# Antibody variants against a Shewanella ankyrin repeat protein

An arginine near the end of the target's last helix marks this site, with acidic light-chain side chains gathered around it. Past it runs a tail bearing acidic residues of its own. The target is an ankyrin repeat domain-containing protein from Shewanella, possibly one domain of it, and the binder is an antibody Fv.

Target sequence: MNLQLKALKAIYDKKPHLVAKYISAGLTGNLLNFKDGVLLRAAITSNQPEIAKAILNAGANGFVLKGEAYAAAFKQNNPALIEIMRDWAERNPSELNTIPGLGRKLGLDSVESEV

Starting design: VH: EVQLVESGGGLVQPGGSLRLSCAASGFTLSSYAMNWVRQAPGKGLEWVGEIKTKVKNYTTHYAESVKGRFTISRDDSKNSLYLQMNSLKTEDTAVYYCARAEYGISSSDSGDWGKPPWGQGTTVTVSS VL: DIVMTQTPLSLSVTPGQPASISCKSSQSLVARDGDTLLNWVLQKPGQSPQRLIYELSNRFSGVPDRFSGSGSGTDFTLKISRVEAEDVGVYYCMQNVRLHTFGQGTKLEIK

This is the structural model for those sequences.
Amino acid sequence: MNLQLKALKAIYDKKPHLVAKYISAGLTGNLLNFKDGVLLRAAITSNQPEIAKAILNAGANGFVLKGEAYAAAFKQNNPALIEIMRDWAERNPSELNTIPGLGRKLGLDSVESEV
Amino acid sequence: EVQLVESGGGLVQPGGSLRLSCAASGFTLSSYAMNWVRQAPGKGLEWVGEIKTKVKNYTTHYAESVKGRFTISRDDSKNSLYLQMNSLKTEDTAVYYCARAEYGISSSDSGDWGKPPWGQGTTVTVSS
Amino acid sequence: DIVMTQTPLSLSVTPGQPASISCKSSQSLVARDGDTLLNWVLQKPGQSPQRLIYELSNRFSGVPDRFSGSGSGTDFTLKISRVEAEDVGVYYCMQNVRLHTFGQGTKLEIK
Repeated sequence: MNLQLKALKAIYDKKPHLVAKYISAGLTGNLLNFKDGVLLRAAITSNQPEIAKAILNAGANGFVLKGEAYAAAFKQNNPALIEIMRDWAERNPSELNTIPGLGRKLGLDSVESEV
Repeated sequence: EVQLVESGGGLVQPGGSLRLSCAASGFTLSSYAMNWVRQAPGKGLEWVGEIKTKVKNYTTHYAESVKGRFTISRDDSKNSLYLQMNSLKTEDTAVYYCARAEYGISSSDSGDWGKPPWGQGTTVTVSS
Repeated sequence: DIVMTQTPLSLSVTPGQPASISCKSSQSLVARDGDTLLNWVLQKPGQSPQRLIYELSNRFSGVPDRFSGSGSGTDFTLKISRVEAEDVGVYYCMQNVRLHTFGQGTKLEIK
């Protein structure tokens, strides 16, 4: 079983120390984006902010599936998770601006259009 | 717990100046666009203006009634929002509120309905 | 500017009865992402304004489910299924598609 599938199992088993171990073993960057960002999406849907933060800090794309990870985070309504996702969006402003309405939904903007 | 506290209101003559402050606590101001809203005595709510976040280049917008006279600024390191009001007119007499520009996402929503992040307001009276 | 027009401006309701407030916009409030940026705000007597509904029909956390919002791109309705004494105050619709504009307000009173 490769590191990606081991990490997915560790997320479902709620074992953040194993996810950290696999990241240290080289599960970083674009390797984290396999299967449309399933690792990040699983961490969010299982409401595990520590794992989501570790995955994002290791180089995962927070805007997988055109922001579907953010929709999942909003659904969880977990303050820690929402703050982690907002912080990532603030550090990636060019990608943020490619998704209509996301800045507004995150509270970074308050209007659709300007004069 | 999210709180916004406006201050700096008072009595001022037409043509005068006043600076309002809004102190934020319980959340990171730098992550949110912010608004000023006012309410003249016995009247409805009127939006005054907004200031956006760093990722939106701190862009500001103003209602036409205050454009050129009012300036919104923020100091994210002090968790504070400001409204500089110049060339004041009697029609600027109002209670001024600051408000966070967000809808339903924030962890700082307490779960009690009727307790969104609006301040208590500060009263500005422009009278000769 | 987008003009927001509320009707009625005043409403008296017997407790336990429904109430309905209309809001019309001079332009469509549908944003590029398909959301309708129409909001409702309540100001109870002697209090600061408080958020009620965002994006047409979504209640803020803690808002009772007797409040519901609906509408089209220019015609909107706030409904209260069974009015309670705590519901008294002035209700404003507000758009945030282009800058921000409030309606004139609708004062809700108990008969």

All structures and outcomes here are computed, not measured. HC and LC mark the binder's heavy and light chains, each numbered sequentially, and residues without a chain label belong to the target. At the start, LC Asp33, LC Asp35 and LC Glu55 meet the basic pair Arg104 and Lys105, while both chains hold the stretch from Gly107 to Val115. Each mutant is made from, and compared with, the best design so far, called the working design.

## 1. HC p.Glu50Tyr + HC p.Tyr103Val

With HC p.Glu50Tyr + HC p.Tyr103Val, binding is predicted to improve. HC Glu50 hydrogen-bonds to Ser110, whereas tyrosine lies against Val111 and Glu114 and hydrogen-bonds to the latter. HC Val103 largely gives up the old ring's packing on Arg104 and Lys105, and LC Leu99 gains a backbone bond to Ser113. Removing a negative charge beside the acidic tail plausibly helps, though neither substitution is tested alone. Both are carried forward.

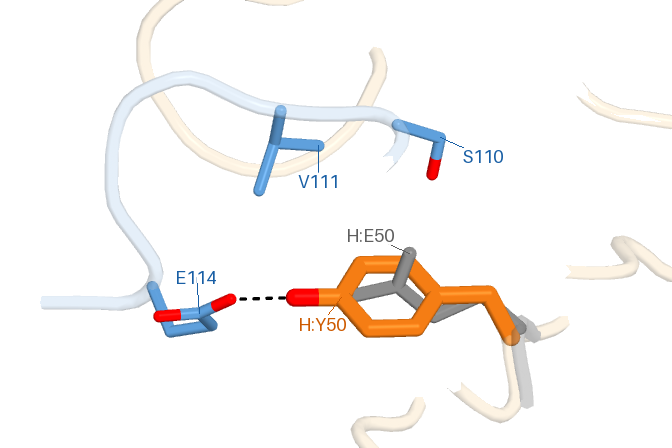
HC p.Glu50Tyr beside Ser110, Val111 and Glu114, with the old side chain gray, the new one orange and target residues blue. The close-ups each come from a single predicted structure, whose polar contacts are dashed; the text follows the consensus of the predictions, so the two can differ.

## 2. HC p.Lys52His + HC p.Ala101Gln

The HC p.Lys52His + HC p.Ala101Gln mutant is predicted to be a weaker binder than the working design. In CDR-H2, HC Lys52 forms salt bridges with Asp109 and Glu114; histidine still reaches both but loses the charge pairing. HC Gln101 adds contact with Asp109 and a hydrogen bond to Ser110. The lost bridges may outweigh those additions, or the larger glutamine may fit poorly. Neither is kept.

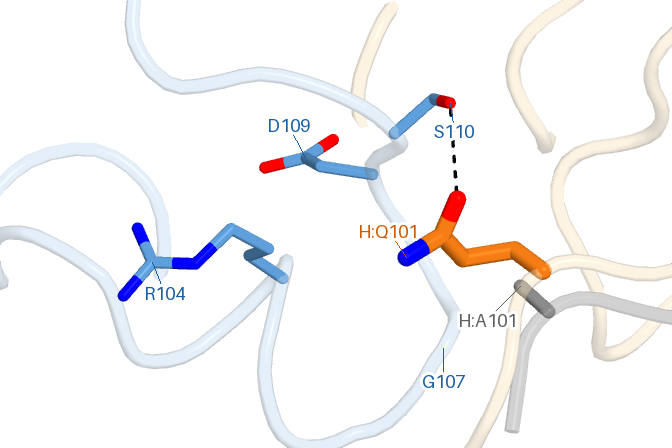
HC p.Ala101Gln with Arg104, Gly107, Asp109 and Ser110.

## 3. HC p.Lys52Tyr + LC p.Asn96Tyr

Modelled binding by HC p.Lys52Tyr + LC p.Asn96Tyr trails that of the working design. HC Tyr52 rests against Asp109 and Glu114 without offsetting their charge. LC Tyr96 keeps its backbone bond to Glu112 but leaves Ser110 and Val111 for Arg104, and HC Tyr50 loses Glu114. Exchanging polar bonds for ring packing seems to suit the tail poorly here, even though HC Lys56 gains a bridge to Glu114. Both substitutions are dropped.

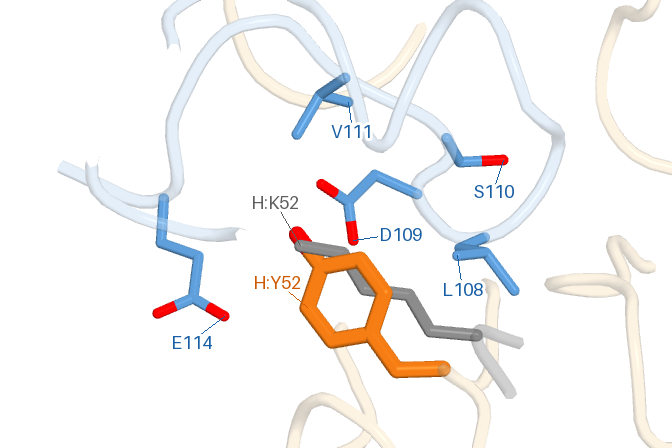
HC p.Lys52Tyr with Leu108, Asp109, Ser110, Val111 and Glu114.

## 4. HC p.Val103Gly + LC p.Arg98Asp

The HC p.Val103Gly + LC p.Arg98Asp mutant is expected to bind less strongly. HC position 103 only grazes the target with either residue. LC Arg98 lies against Val115 and hydrogen-bonds to its backbone, while aspartate finds no lasting partner. HC Tyr50 and HC His61 also lose contacts with Glu114. The acidic tail may repel the new carboxylate, though a more flexible CDR-H3 could contribute too. The working design stands.

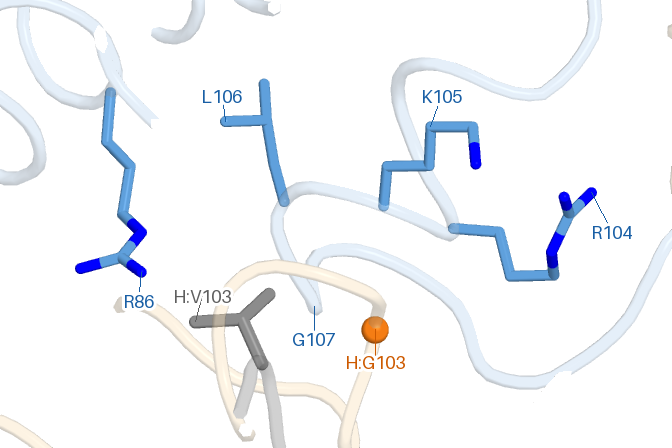
HC p.Val103Gly near Arg86 and the stretch from Arg104 to Gly107.

## 5. HC p.Ala33Met + LC p.Leu99Thr

Carrying HC p.Ala33Met + LC p.Leu99Thr, the modelled complex appears far less stable. HC Ala33 pairs its backbone with Gly107 and sits against Asp109, and LC Leu99 does likewise with Ser113 and Glu114. The mutant cannot be placed reliably on the target, so its contacts are unknown. Methionine may be too large for so close an approach, but threonine could share the blame. Neither is kept.

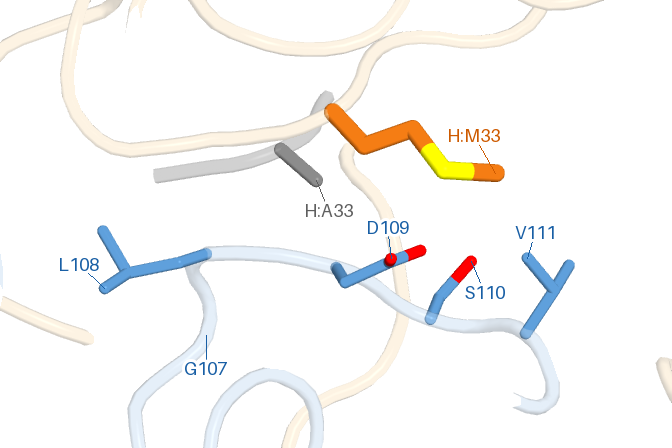
HC p.Ala33Met beside the stretch from Gly107 to Val111.

## 6. LC p.His100Thr

LC p.His100Thr is expected to leave the strength of the complex about unchanged. This CDR-L3 histidine hydrogen-bonds to Ser110 and packs against it and Val111, whereas threonine merely brushes Val111. Because the substitution comes alone, it suggests that the histidine's contacts add little net benefit. The working design retains histidine.

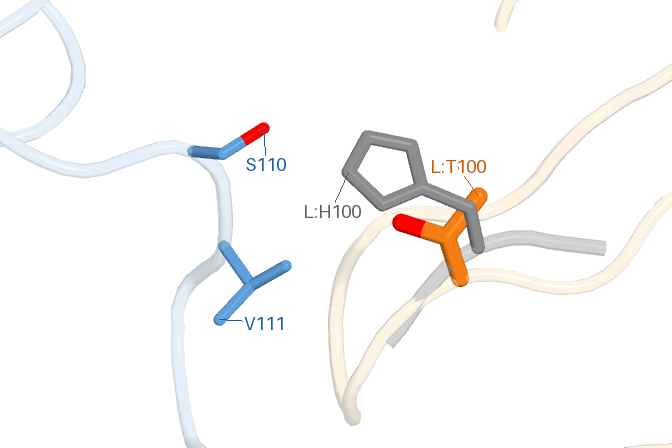
LC p.His100Thr with Ser110 and Val111.

## 7. LC p.Ala31Gly + LC p.Asp35Met

With LC p.Ala31Gly + LC p.Asp35Met, predicted binding stays about the same. In CDR-L1, glycine loses most of alanine's contact with Glu112, and methionine gives up the salt bridge to Lys105. Meanwhile LC Arg32 settles against Glu112 and LC Asp33 against Gly101. The bridge may be dispensable because LC Glu55 also pairs with Lys105. Neither substitution is carried forward.

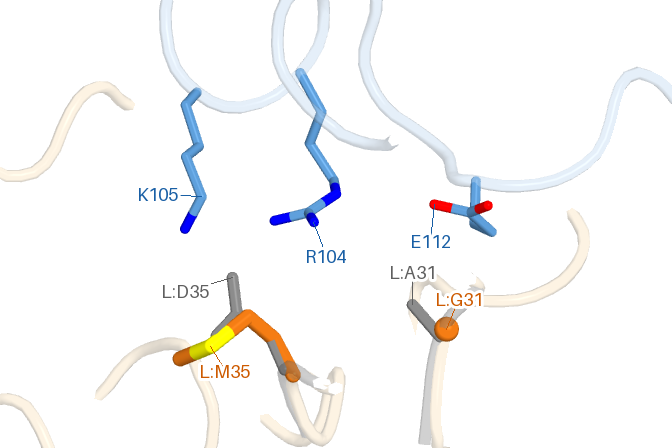
LC p.Ala31Gly + LC p.Asp35Met with Arg104, Lys105 and Glu112.

## 8. LC p.Arg32Tyr + LC p.Val97Asn

The LC p.Arg32Tyr + LC p.Val97Asn mutant is predicted to be a far weaker binder. LC Arg32 holds Glu112 through a salt bridge and a backbone hydrogen bond, and LC Val97 pairs its backbone with Glu112 and Ser113. No trustworthy arrangement of the mutant complex emerges. Tyrosine cannot supply the charge, and asparagine might disturb the backbone pairing, but their effects cannot be separated. Both are dropped.

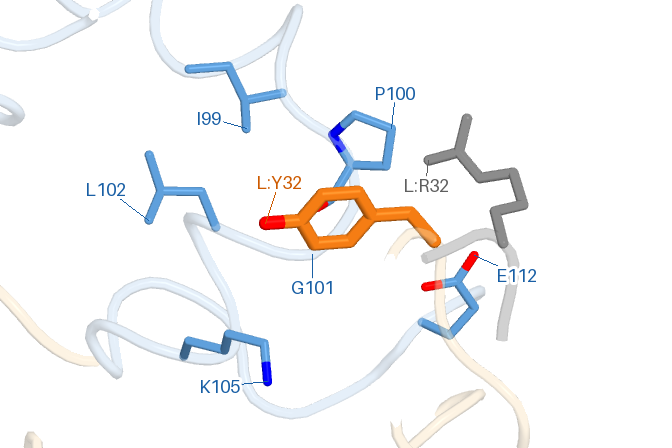
LC p.Arg32Tyr laid onto the working design's pose, near Pro100, Gly101, Lys105 and Glu112.

## 9. HC p.Tyr32Phe + HC p.Lys56Tyr

Computed binding by HC p.Tyr32Phe + HC p.Lys56Tyr far surpasses that of the working design. HC Phe32 loses the hydrogen bond to Arg86 but still lies against it and also meets Gly107. HC Tyr56 trades lysine's hydrogen bond to Asn97 and salt bridge to Asp109 for packing across Leu96, Leu108 and Asp109. Covering these leucines with a ring may be worth more than the polar bonds lost, although this mutant cannot apportion the gain. Both substitutions enter the working design.

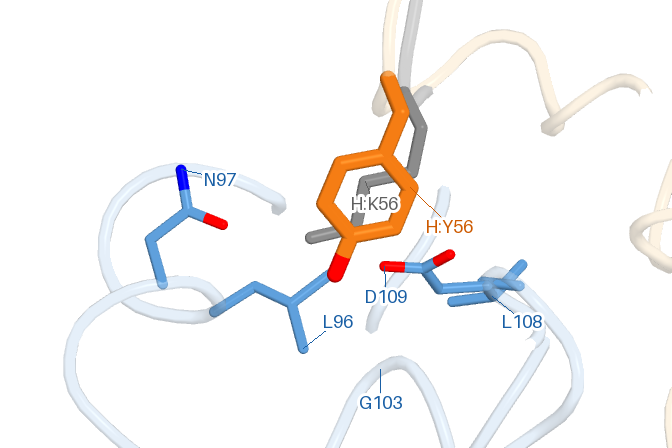
HC p.Lys56Tyr with Leu96, Asn97, Leu108 and Asp109.

## 10. HC p.Lys52Asn + LC p.Arg32Tyr

The HC p.Lys52Asn + LC p.Arg32Tyr mutant is expected to bind much less strongly. It removes the HC lysine that bridges Asp109 and Glu114, along with the LC arginine that bridges Glu112. Its placement is too uncertain to read new contacts. Together with mutants 2, 3 and 8, it suggests that the tail favors positive partners at these positions. Neither substitution is kept.

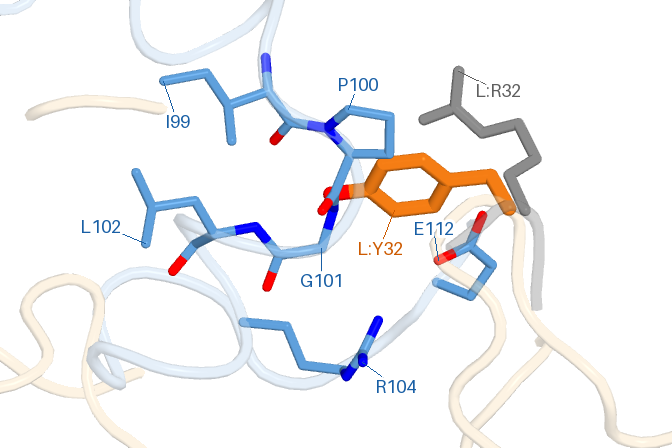
LC p.Arg32Tyr superimposed on the working design's pose, near Pro100, Gly101, Arg104 and Glu112.

## 11. HC p.Phe32Asp + LC p.Asp33Asn

Carrying HC p.Phe32Asp + LC p.Asp33Asn, the predicted complex appears far less stable. HC Asp32 loses the ring's contacts with Arg86 and Gly107, and LC Asn33 stays against Pro100 but has no salt bridge to Arg104. The binder also shifts on the target. The missing bridge, the new charge in CDR-H1, or both could be responsible. The working design stands.

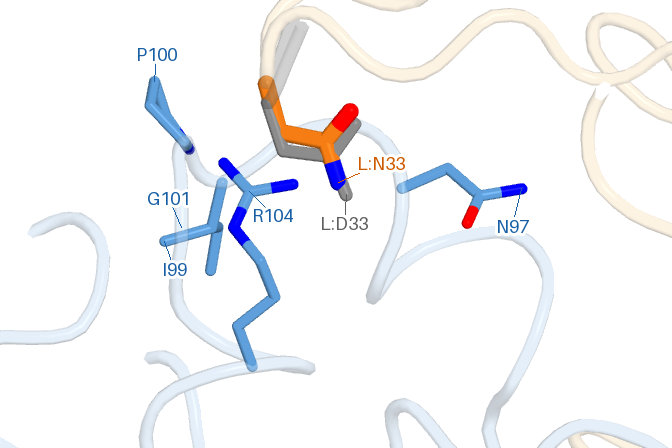
LC p.Asp33Asn near Pro100, Gly101 and Arg104, with the old binder laid onto the new pose.

## 12. HC p.Phe32Ser + LC p.Leu99Ser

HC p.Phe32Ser + LC p.Leu99Ser is expected to leave the complex about as strong. HC Ser32 loses Arg86 and only skims Gly107, while LC Ser99 loses the backbone bond to Ser113 and the packing on Glu114. Packing elsewhere is both gained and lost, and the contacts do not readily explain the tolerance. Losing the HC ring alone therefore seems unlikely to account for mutant 11. Neither serine is adopted.

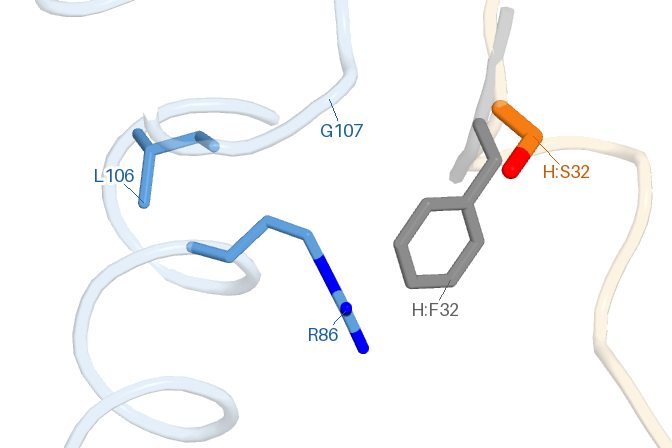
HC p.Phe32Ser with Arg86, Leu106 and Gly107.

## 13. HC p.Phe32Tyr + HC p.Ser106Asp

With HC p.Phe32Tyr + HC p.Ser106Asp, binding is predicted to be essentially unaffected. Tyrosine restores the hydrogen bond to Arg86, and HC Asp106 stays at the fringe, lightly touching Pro79 and Arg86. Since the hydroxyl returns at no evident cost, HC Tyr56 is the likelier source of the gain in mutant 9, unless the aspartate masks an effect. The working design is unchanged.

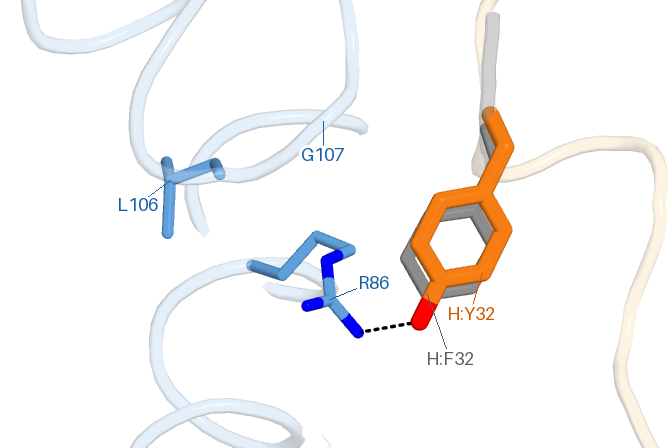
HC p.Phe32Tyr with Arg86, Leu106 and Gly107.

## 14. LC p.Arg98His

The LC p.Arg98His mutant is about level with the working design in predicted binding. Histidine keeps arginine's contact with Val115 and adds one with Glu114. A full positive charge thus seems unnecessary here, although mutant 4 leaves open that a negative one is harmful. Arginine stays.

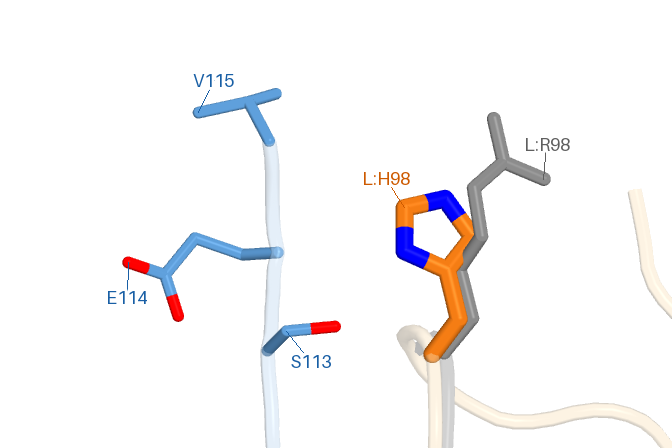
LC p.Arg98His with Ser113, Glu114 and Val115.

## 15. LC p.Asp35Pro + LC p.Arg98Lys

Modelled binding by LC p.Asp35Pro + LC p.Arg98Lys resembles that of the working design. Lysine preserves both the charge and the contact with Val115. Proline gives up the salt bridge to Lys105, as methionine does in mutant 7, which again suggests that this bridge is optional. Neither substitution is carried forward.

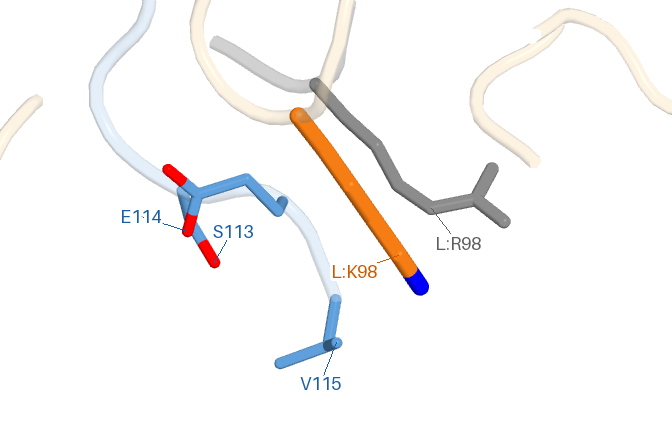
LC p.Arg98Lys with Ser113, Glu114 and Val115.

## 16. HC p.Glu102His

The HC p.Glu102His mutant is predicted to bind more strongly. Its direct contacts explain little, as glutamate only grazes Arg104, and histidine only Arg104 and Gly107. Further along CDR-H3, however, HC Gly104 gains a backbone bond with Lys105, and HC Ser107 a hydrogen bond to the backbone of Asn77. Histidine may therefore act indirectly, by helping the loop settle against the target. It joins the working design.

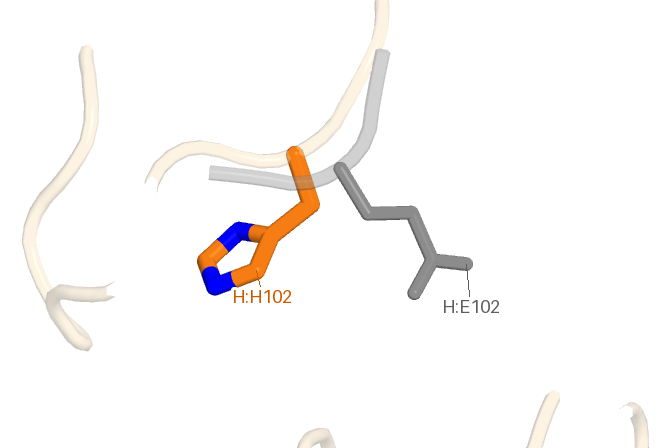
HC p.Glu102His, with no target residue close enough to be drawn.

## The best design and what the target favors

The best design is mutant 16, predicted to bind far better than the start. In full, it carries HC p.Tyr32Phe + HC p.Glu50Tyr + HC p.Lys56Tyr + HC p.Glu102His + HC p.Tyr103Val, with the light chain unchanged.

Final design: VH: EVQLVESGGGLVQPGGSLRLSCAASGFTLSSFAMNWVRQAPGKGLEWVGYIKTKVYNYTTHYAESVKGRFTISRDDSKNSLYLQMNSLKTEDTAVYYCARAHVGISSSDSGDWGKPPWGQGTTVTVSS VL: DIVMTQTPLSLSVTPGQPASISCKSSQSLVARDGDTLLNWVLQKPGQSPQRLIYELSNRFSGVPDRFSGSGSGTDFTLKISRVEAEDVGVYYCMQNVRLHTFGQGTKLEIK

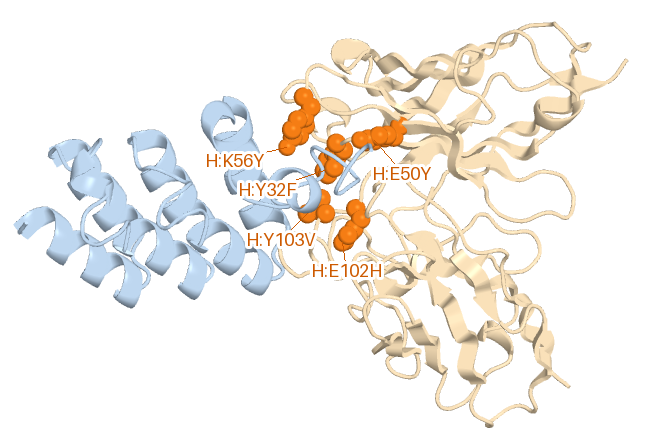
The whole final complex, with the target pale blue, the binder pale orange and side chains that differ from the start as orange spheres.

The predictions favor a binder that matches the tail's charge and follows its backbone. That means positive side chains at HC 52, by Asp109 and Glu114, and at LC 32, by Glu112, though neither position is varied alone. HC Ala33, probably best kept small, bonds to the backbone of Gly107, and CDR-L3 does the same with Glu112 and Ser113. Opposite Arg104, the acids LC Asp33 and the untested LC Glu55 look worth retaining.

Where the target offers nonpolar surface, the favored designs carry tyrosine: HC 56 over Leu96 and Leu108, and HC 50 against Val111. In CDR-H3, histidine is preferred to glutamate at HC 102, while the untested HC Ile105 covers Phe74, Pro79 and Ile82. LC 31, 35, 98, 99 and 100 each tolerate some change, and HC 32 accepts phenylalanine, tyrosine or serine.

On the evidence of paired substitutions, the predictions argue against bulk at HC 33, aspartate at HC 32 or LC 98, tyrosine at LC 96 and asparagine at LC 97. Most consistently, they disfavor removing the positive charges at HC 52 and LC 32.